The target is the RsaL-like HTH domain-containing protein from Chromobacteriaceae.

Target sequence: MKQTKLDPRVLRKQLGLNQTDFWGRIGITQSGGCRYESGRPMPKPVRAVLGVVYLGEKIEPYEDLREAA

Starting nanobody, numbered sequentially along the chain: QVQLQESGGGLVQAGGSLRLSCAASGNISNIATMGWYRQAPGKERELVASILKTGTAFYADSVKGRFTISRDNAKNTVYLQMNSLKPEDTAVYYCAALKYYSTGGDIYLSSDNNYWGQGTQVTVSS

Folding the sequences together gives this model.
């Protein structure tokens, strides 16, 4: 299965929201959101909030990954 | 892959109502958003309404107050209640779904995860 990491522009356009409204709902400025849509990597907290607000994901505590490998 | 089946379209007089349904089947896990688009002859396809898994809905300005989108997550079905219909609402209405994938704490979502129904005709006569 080929997977592409979360593309916020695809999500935003499918919802019919402009950048100000989409990013503002999670506390990010239009200019900051524009940079993420242009390829600036999103930090984990930004991706997590997108998952909660737009995808219905739950915020999970950071797990100790030393055992996951 | 997701299959989307629209129903509920038809002919109705101005001022009337219709209710569209769109049922998702196949690999229906992790459908993030569902929505309705429409395309009138000679016009570009436009978003009508969208709804998040959480139930939050968004609407085009032209339909606010007249249309209501809802979602039954247990049935993976989205509905569009269309009231106070106008001739300008005449179009083919398409259901759309956007999937995401979540594995290992990562989320994956791109334009390859868009799925579309085949459309249902809504005709509003004056």
């Amino acid at each position: 299965m080929k997977q592409t990491k979360l593309d916020p522009r695809v999500l935003r356009k499918q919802l019919g929201l402009n950048q100000t409204d989409f990013w503002g709902r999670i506390g990010i400025t239009q200019s900051g959101g524009c940079r993420y849509e242009s390829g600036r990597p999103m930090p984990k907290p930004v991706r997590a909030v997108l998952g909660v607000v737009y995808l219905g994901e739950k915020i999970e505590p950071y797990e100790d990954l030393r055992e996951a490998a | 892959q997701v299959q989307l089946q629209e129903s509920g379209g038809g002919l109705v007089q101005a001022g009337g109502s219709l209710r569209l349904s769109c049922a998702a089947s196949g690999n229906i896990s992790n459908i993030a958003t569902m929505g309705w688009y429409r395309q009138a002859p000679g016009k570009e396809r436009e978003l009508v309404a969208s709804i998040l898994k959480t139930g939050t809905a968004f609407y085009a300005d032209s339909v606010k107050g007249r249309f209501t989108i809802s979602r039954d997550n247990a049935k993976n079905t989205v509905y569009l209640q269309m009231n106070s219909l106008k001739p300008e609402d005449t179009a083919v209405y398409y259901c759309a779904a956007l999937k995401y994938y979540s594995t290992g704490g990562d989320i994956y979502l791109s334009s390859d995860n868009n799925y579309w129904g085949q459309g249902t005709q809504v005709t509003v006569s004056s």

All structures and binding effects described here are computed predictions, not measurements.

## Round 1

The binder's CDR3 takes A97→Y and S102→G, and is expected to bind more weakly than the starting design, which remains the baseline. A97 grazes target Q14, whereas tyrosine finds no steady partner; position 102 only brushes target E57 either way. Binder T103 gains a hydrogen bond to E57, but binder L98 and S110 lose their packing on target V10 and T4, respectively. The two mutations' effects cannot be separated.

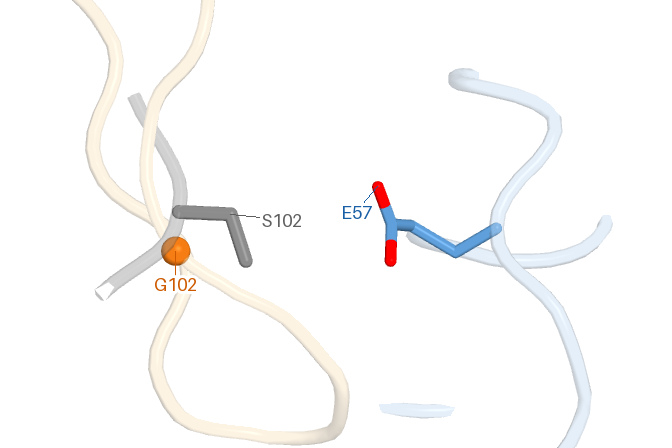
S102→G beside target E57, with the old side chain in gray, the new one in orange and target residues in blue. Throughout, dashed lines are the polar contacts of just the one model drawn; some don't hold up in repeat predictions, and the text doesn't count them.

## Round 2

With K53→I in CDR2, predicted binding is essentially unchanged, and the baseline stands. Lysine hardly reaches target L55, while isoleucine packs against it. The pairing is chemically sensible, but this added hydrophobic contact brings no evident benefit.

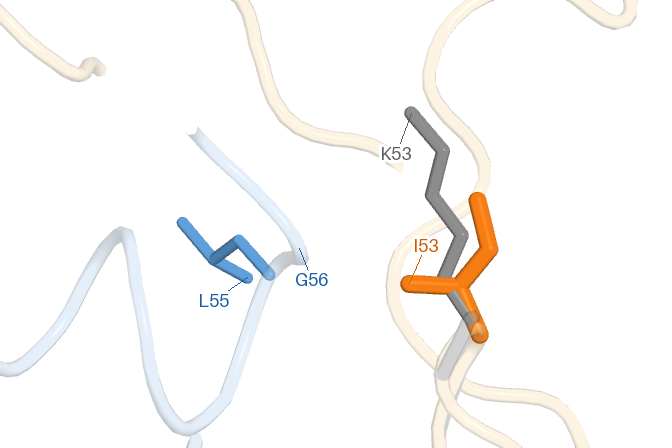
K53→I with target L55 and G56.

## Round 3

L109→Y in CDR3 is expected to give a weaker binder and is dropped. Leucine packs on target L6, V10 and L11, while its backbone hydrogen-bonds to those of target T4 and D7. Tyrosine keeps L6 and L11 and reaches target D7, P8 and L55, but loses V10 and the backbone bonds. Binder I107 also loses its backbone bond to L6, suggesting that the larger ring pushes the loop out of alignment.

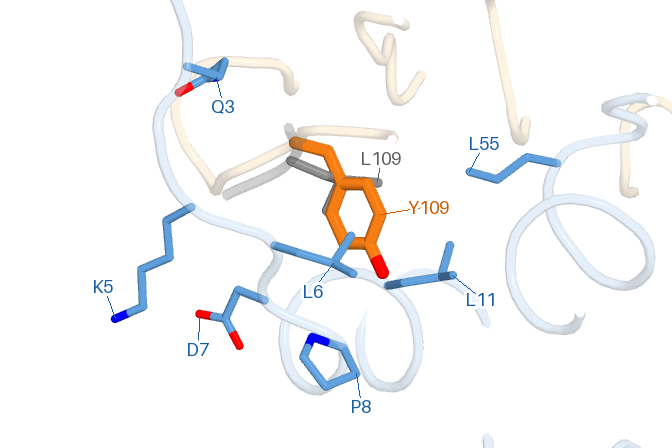
L109→Y among target Q3, K5, L6, D7, P8, L11 and L55.

## Round 4

S110→A in CDR3 leaves expected binding about level with the baseline and is not adopted. Both residues rest on target T4, so the serine hydroxyl appears dispensable. A hydrogen bond from binder Y37 to target Q14 disappears at little apparent cost.

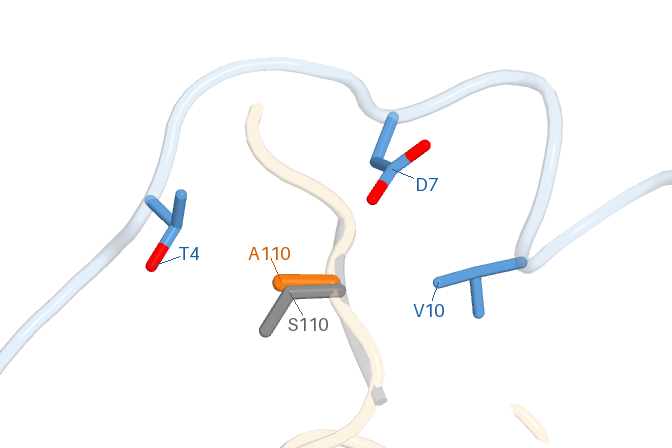
S110→A near target T4, D7 and V10.

## Round 5

The CDR3 mutation Y101→P is expected to make a far weaker binder and is discarded. Tyrosine only skims target M1 and Q3, yet the proline variant cannot be placed reliably on the target. Such light contacts hardly explain the loss; proline may restrict the backbone in a way the loop cannot accommodate.

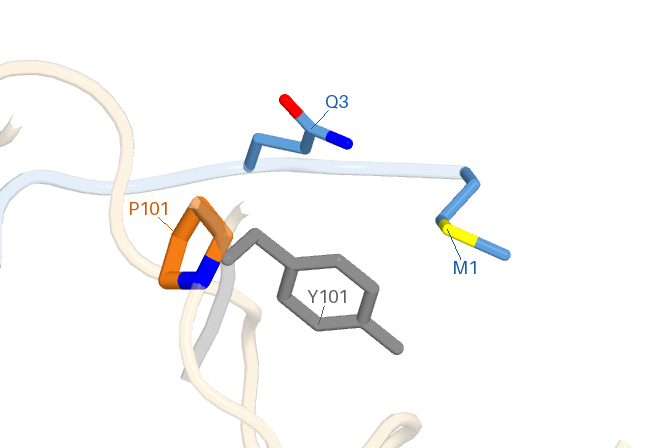
Y101→P with target M1 and Q3.

## Round 6

I107→L in CDR3 lowers predicted affinity, so isoleucine stays. Both isomers pack on target L6 and L55 and keep the backbone bond to L6. Elsewhere, binder L98 leaves target V10 and L11, and binder Y108 leaves target Q3. New contacts, including binder A32 on L55 and a backbone bond from binder S111 to target K2, apparently do not compensate. Isoleucine's β-branching may better support an extended backbone here.

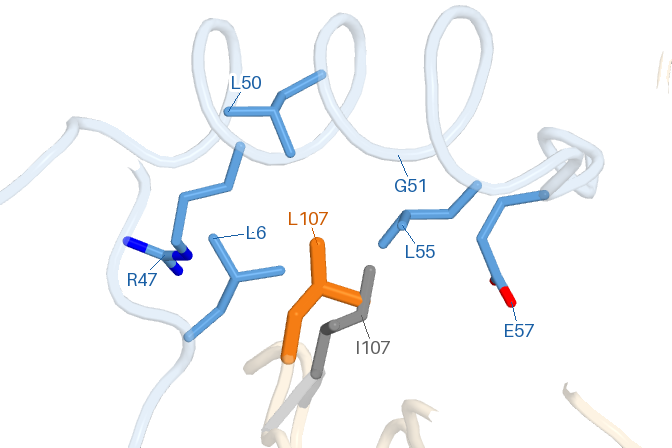
I107→L with target L6, R47, L50, G51, L55 and E57.

## Round 7

Together, S110→G and S111→E in CDR3 are expected to yield a stronger binder, which becomes the baseline. Serine 110 packs on target T4, whereas glycine lies only lightly against target T4, D7 and V10. At 111, a glancing contact with V10 becomes proper packing. Glycine may let the loop bend more comfortably, and glutamate has longer reach, but this round cannot apportion the credit.

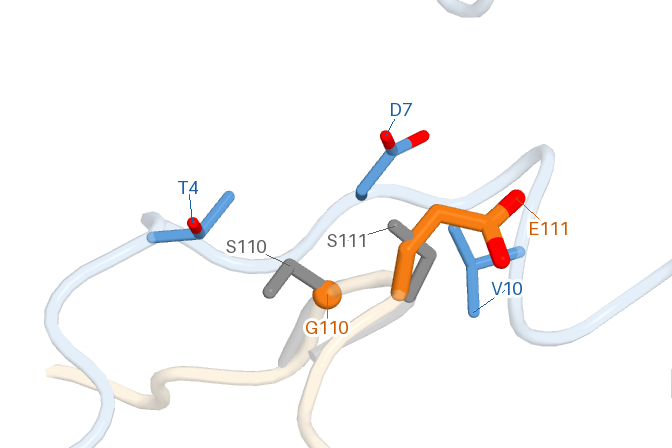
S110→G and S111→E beside target T4, D7 and V10.

## Round 8

D112→E in CDR3 strengthens predicted binding further and is carried forward. Aspartate has no stable partner, while glutamate hydrogen-bonds to both the backbone and side chain of target T4. The charge is the same, so the extra methylene probably brings the carboxylate within range. The gain comes despite a lost salt bridge between binder D106 and target K5.

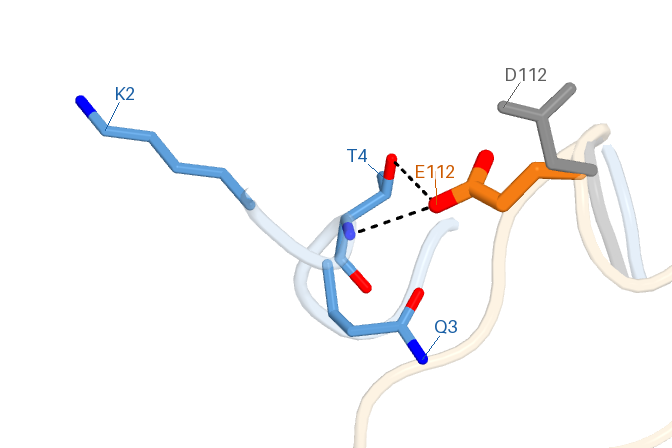
D112→E with target K2, Q3 and T4.

## Round 9

A much weaker binder is expected from A97→R with Y108→F, both in CDR3, and neither is kept. In the baseline, A97 lies at the edge of target Q14 and Y108 packs along target Q3, T4 and K5. The variant has no dependable bound arrangement. Crowding at 97 would fit round 1 as well, but loss of the tyrosine hydroxyl cannot be excluded.

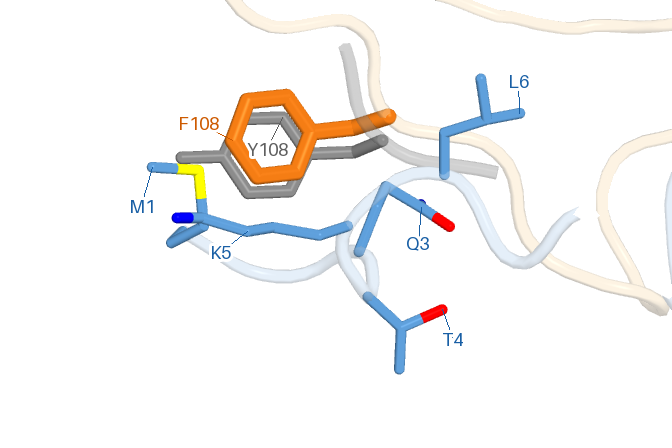
Y108→F with target M1, Q3, T4, K5 and L6.

## Round 10

Combining Y100→R and L109→I in CDR3 is expected to weaken binding, leaving the baseline in place. Arginine retains tyrosine's packing on target L55 and E57 and replaces its hydrogen bond to E57 with a salt bridge. Isoleucine keeps the backbone bonds and target L6, but trades target V10 and L11 for L55. Binder D106 regains its salt bridge to target K5. The lost helix packing may outweigh these charge pairs, though neither mutation is tested alone.

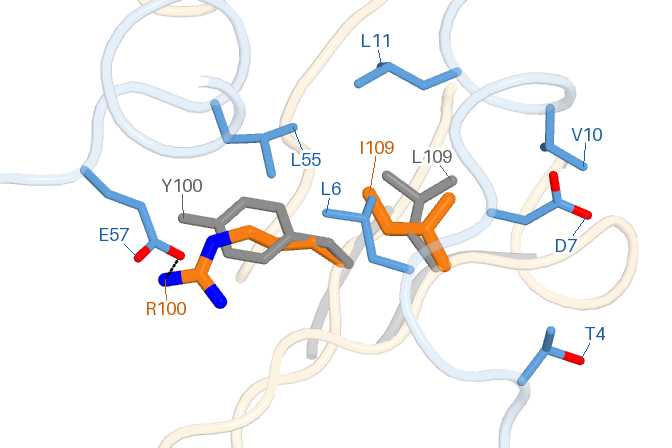
L109→I and Y100→R with target T4, L6, D7, V10, L11, L55 and E57.

## Round 11

The reversion G110→S is expected to be a weaker binder, so glycine is retained. Serine packs on target T4 again and binder Y101 settles on target Q3, but binder E112 loses its hydrogen bonds to T4. This isolates a benefit of glycine in the current baseline, plausibly the room or flexibility that lets E112 reach its partner.

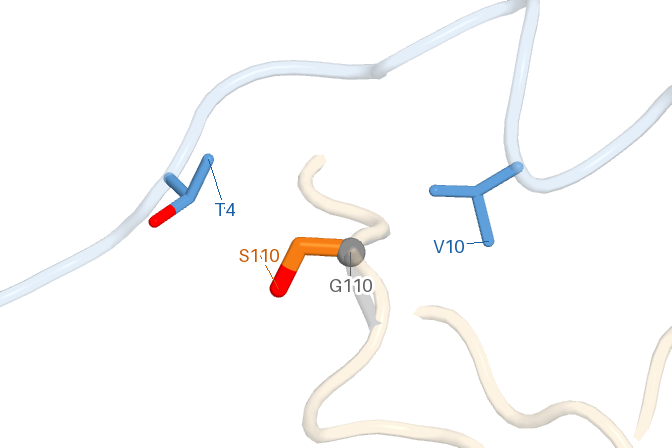
G110→S near target T4 and V10.

## Round 12

Predicted binding falls sharply with the CDR3 pair Y100→L and N114→D, which is rejected. Leucine packs on target L6, L11 and L55 but abandons target E57. Aspartate loses asparagine's faint contact with target V10 and Q14. Binder L109 gives up L11 and its backbone bond to target D7, perhaps displaced by the new leucine. A salt bridge from binder D106 to target R47 does not rescue the pair, whose individual effects are unresolved.

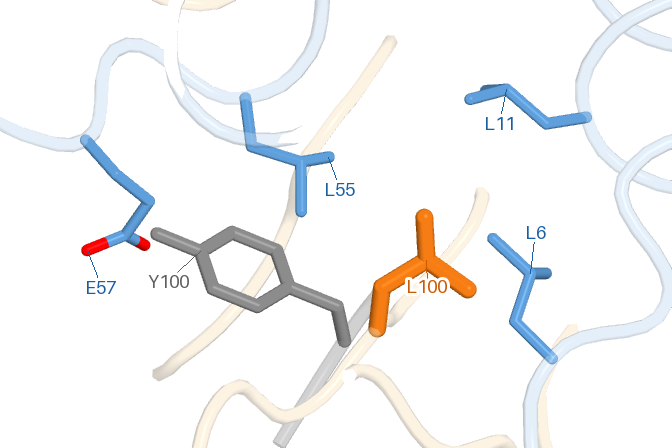
Y100→L with target L6, L11, L55 and E57.

## Round 13

T33→Q in CDR1 is expected to produce a weaker binder and is set aside. Both residues pack on target L15, but binder Y37 loses a hydrogen bond to the backbone of target K13. The contacts say little more; compact threonine may suit this hydrophobic spot better than a long polar side chain.

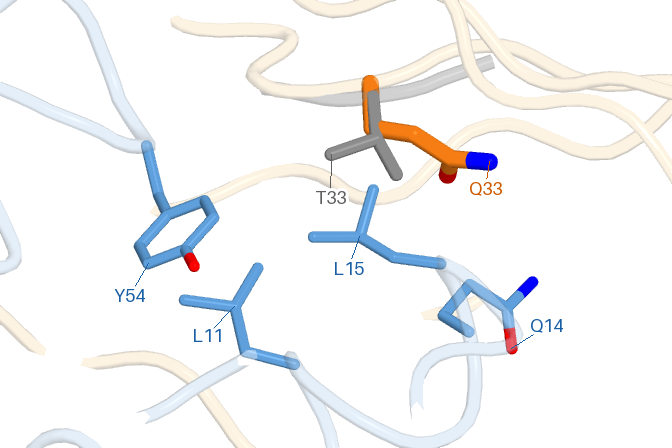
T33→Q with target L11, Q14, L15 and Y54.

## Round 14

With L109→D, the design is expected to be a far weaker binder, and the baseline holds. Aspartate keeps target L6 and the backbone bond to target T4, but loses target V10, L11 and the bond to target D7. Binder Y100 also stops hydrogen-bonding to target E57. A short, charged side chain is probably costly in a hydrophobic site that leucine fills.

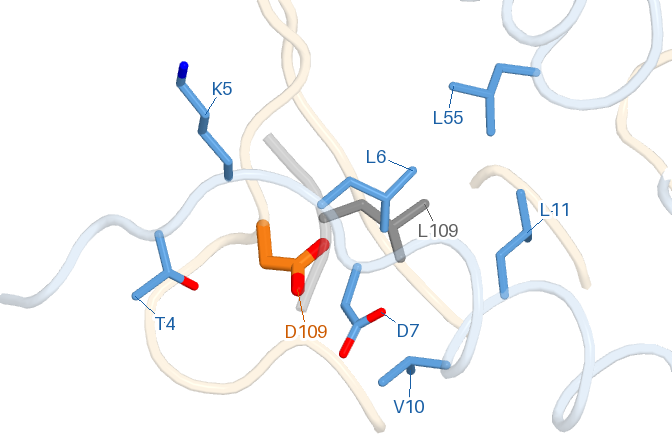
L109→D among target T4, K5, L6, D7, V10, L11 and L55.

## Round 15

N114→I in CDR3 gives what is expected to be a stronger binder, and it joins the baseline. Asparagine only grazes target V10 and Q14, while isoleucine packs on both. A nonpolar side chain likely suits the valine and the aliphatic stem of the glutamine, enough to offset binder E111 losing its packing on V10.

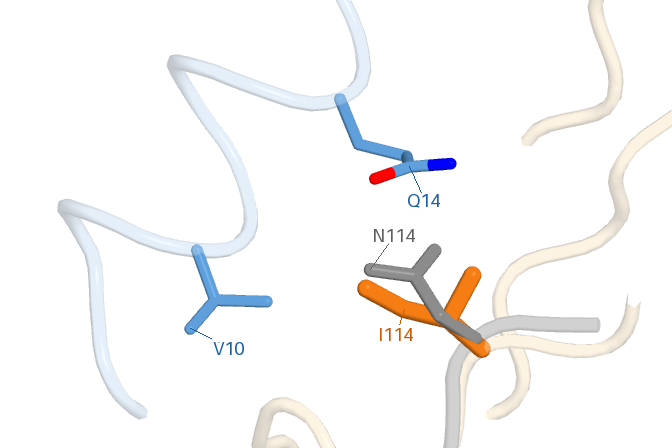
N114→I beside target V10 and Q14.

## Round 16

D106→E in CDR3 makes no appreciable difference to predicted affinity and is not kept. Aspartate lightly touches target K5, and glutamate also approaches target R47. The charges are complementary, but neither contact becomes a firm salt bridge.

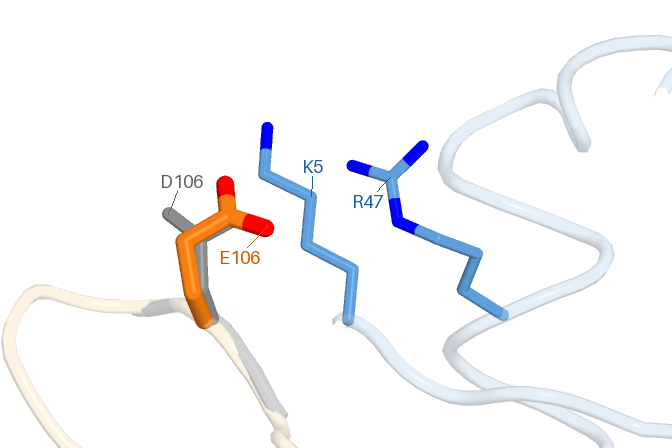
D106→E with target K5 and R47.

## Round 17

The CDR3 mutations A96→L and E112→P are expected to weaken binding greatly, and both are dropped. A96 has only marginal contact with target Q14, while E112 hydrogen-bonds to target T4. No trustworthy complex emerges for the variant. Proline removes the bonding carboxylate and constrains the loop, and leucine may crowd the loop's base; either could be responsible.

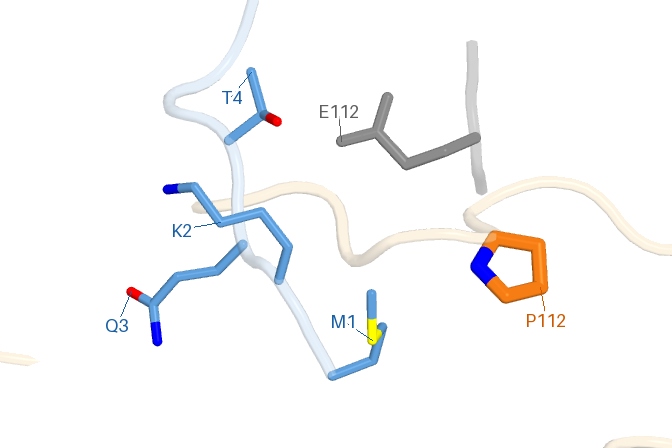
E112→P with target M1, K2, Q3 and T4.

## Round 18

After I28→T in CDR1, the design is expected to bind about as well as the baseline, which is retained. Neither residue makes sustained contact with the target, consistent with the indifference to polarity here.

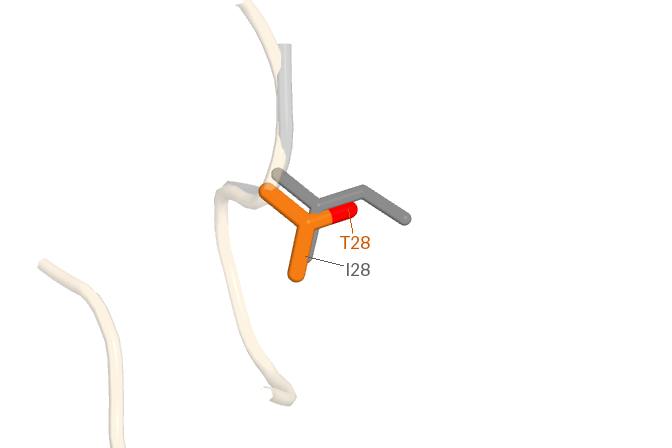
I28→T, with no target residue near enough to be drawn.

## What the predictions favor

The best design carries S110→G, S111→E, D112→E and N114→I. It has a confidently modelled interface and is expected to be a far stronger binder than the starting nanobody.

Final sequence: QVQLQESGGGLVQAGGSLRLSCAASGNISNIATMGWYRQAPGKERELVASILKTGTAFYADSVKGRFTISRDNAKNTVYLQMNSLKPEDTAVYYCAALKYYSTGGDIYLGEENIYWGQGTQVTVSS

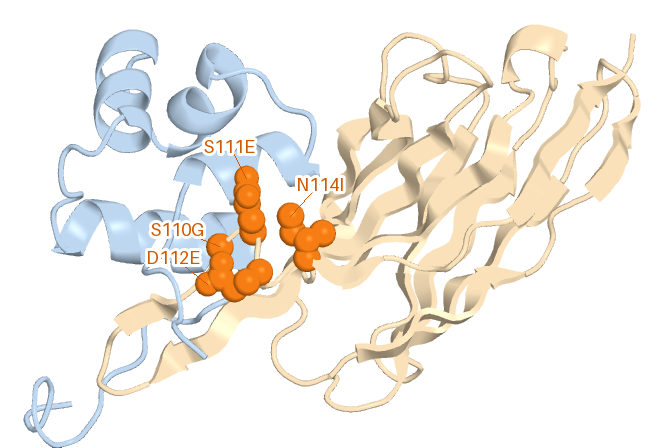
The final complex, with the target in pale blue, the binder in pale orange and side chains that differ from the start as orange spheres.

The predictions favor a CDR3 that pairs its backbone with the target's N-terminal loop at T4, L6 and D7, through binder I107 and L109, with binder Y108 lying alongside. Side-chain shape matters here: isoleucine is preferred to leucine at 107, and leucine at 109 fits target L6, V10 and L11 better than tyrosine or aspartate. Further along the binder, the preference is for glycine at 110, an acid long enough to reach target T4 at 112, and a hydrophobic residue against target V10 and Q14 at 114.

The rest of the interface is largely inherited. Binder T33, L47, S50, L52 and F58 surround target L15, binder Y37 and L98 engage target Q14, and binder Y100 spans target L55 and E57.

The predictions argue against charge or aromatic bulk at binder position 109, proline at 101 and glutamine at 33. Enlarging 96 or 97, replacing Y100 and placing proline at 112 are also suspect, though each is seen only in combination. Added peripheral contacts offer little predicted gain, especially when they come at the expense of backbone pairing or packing on target V10 and L11.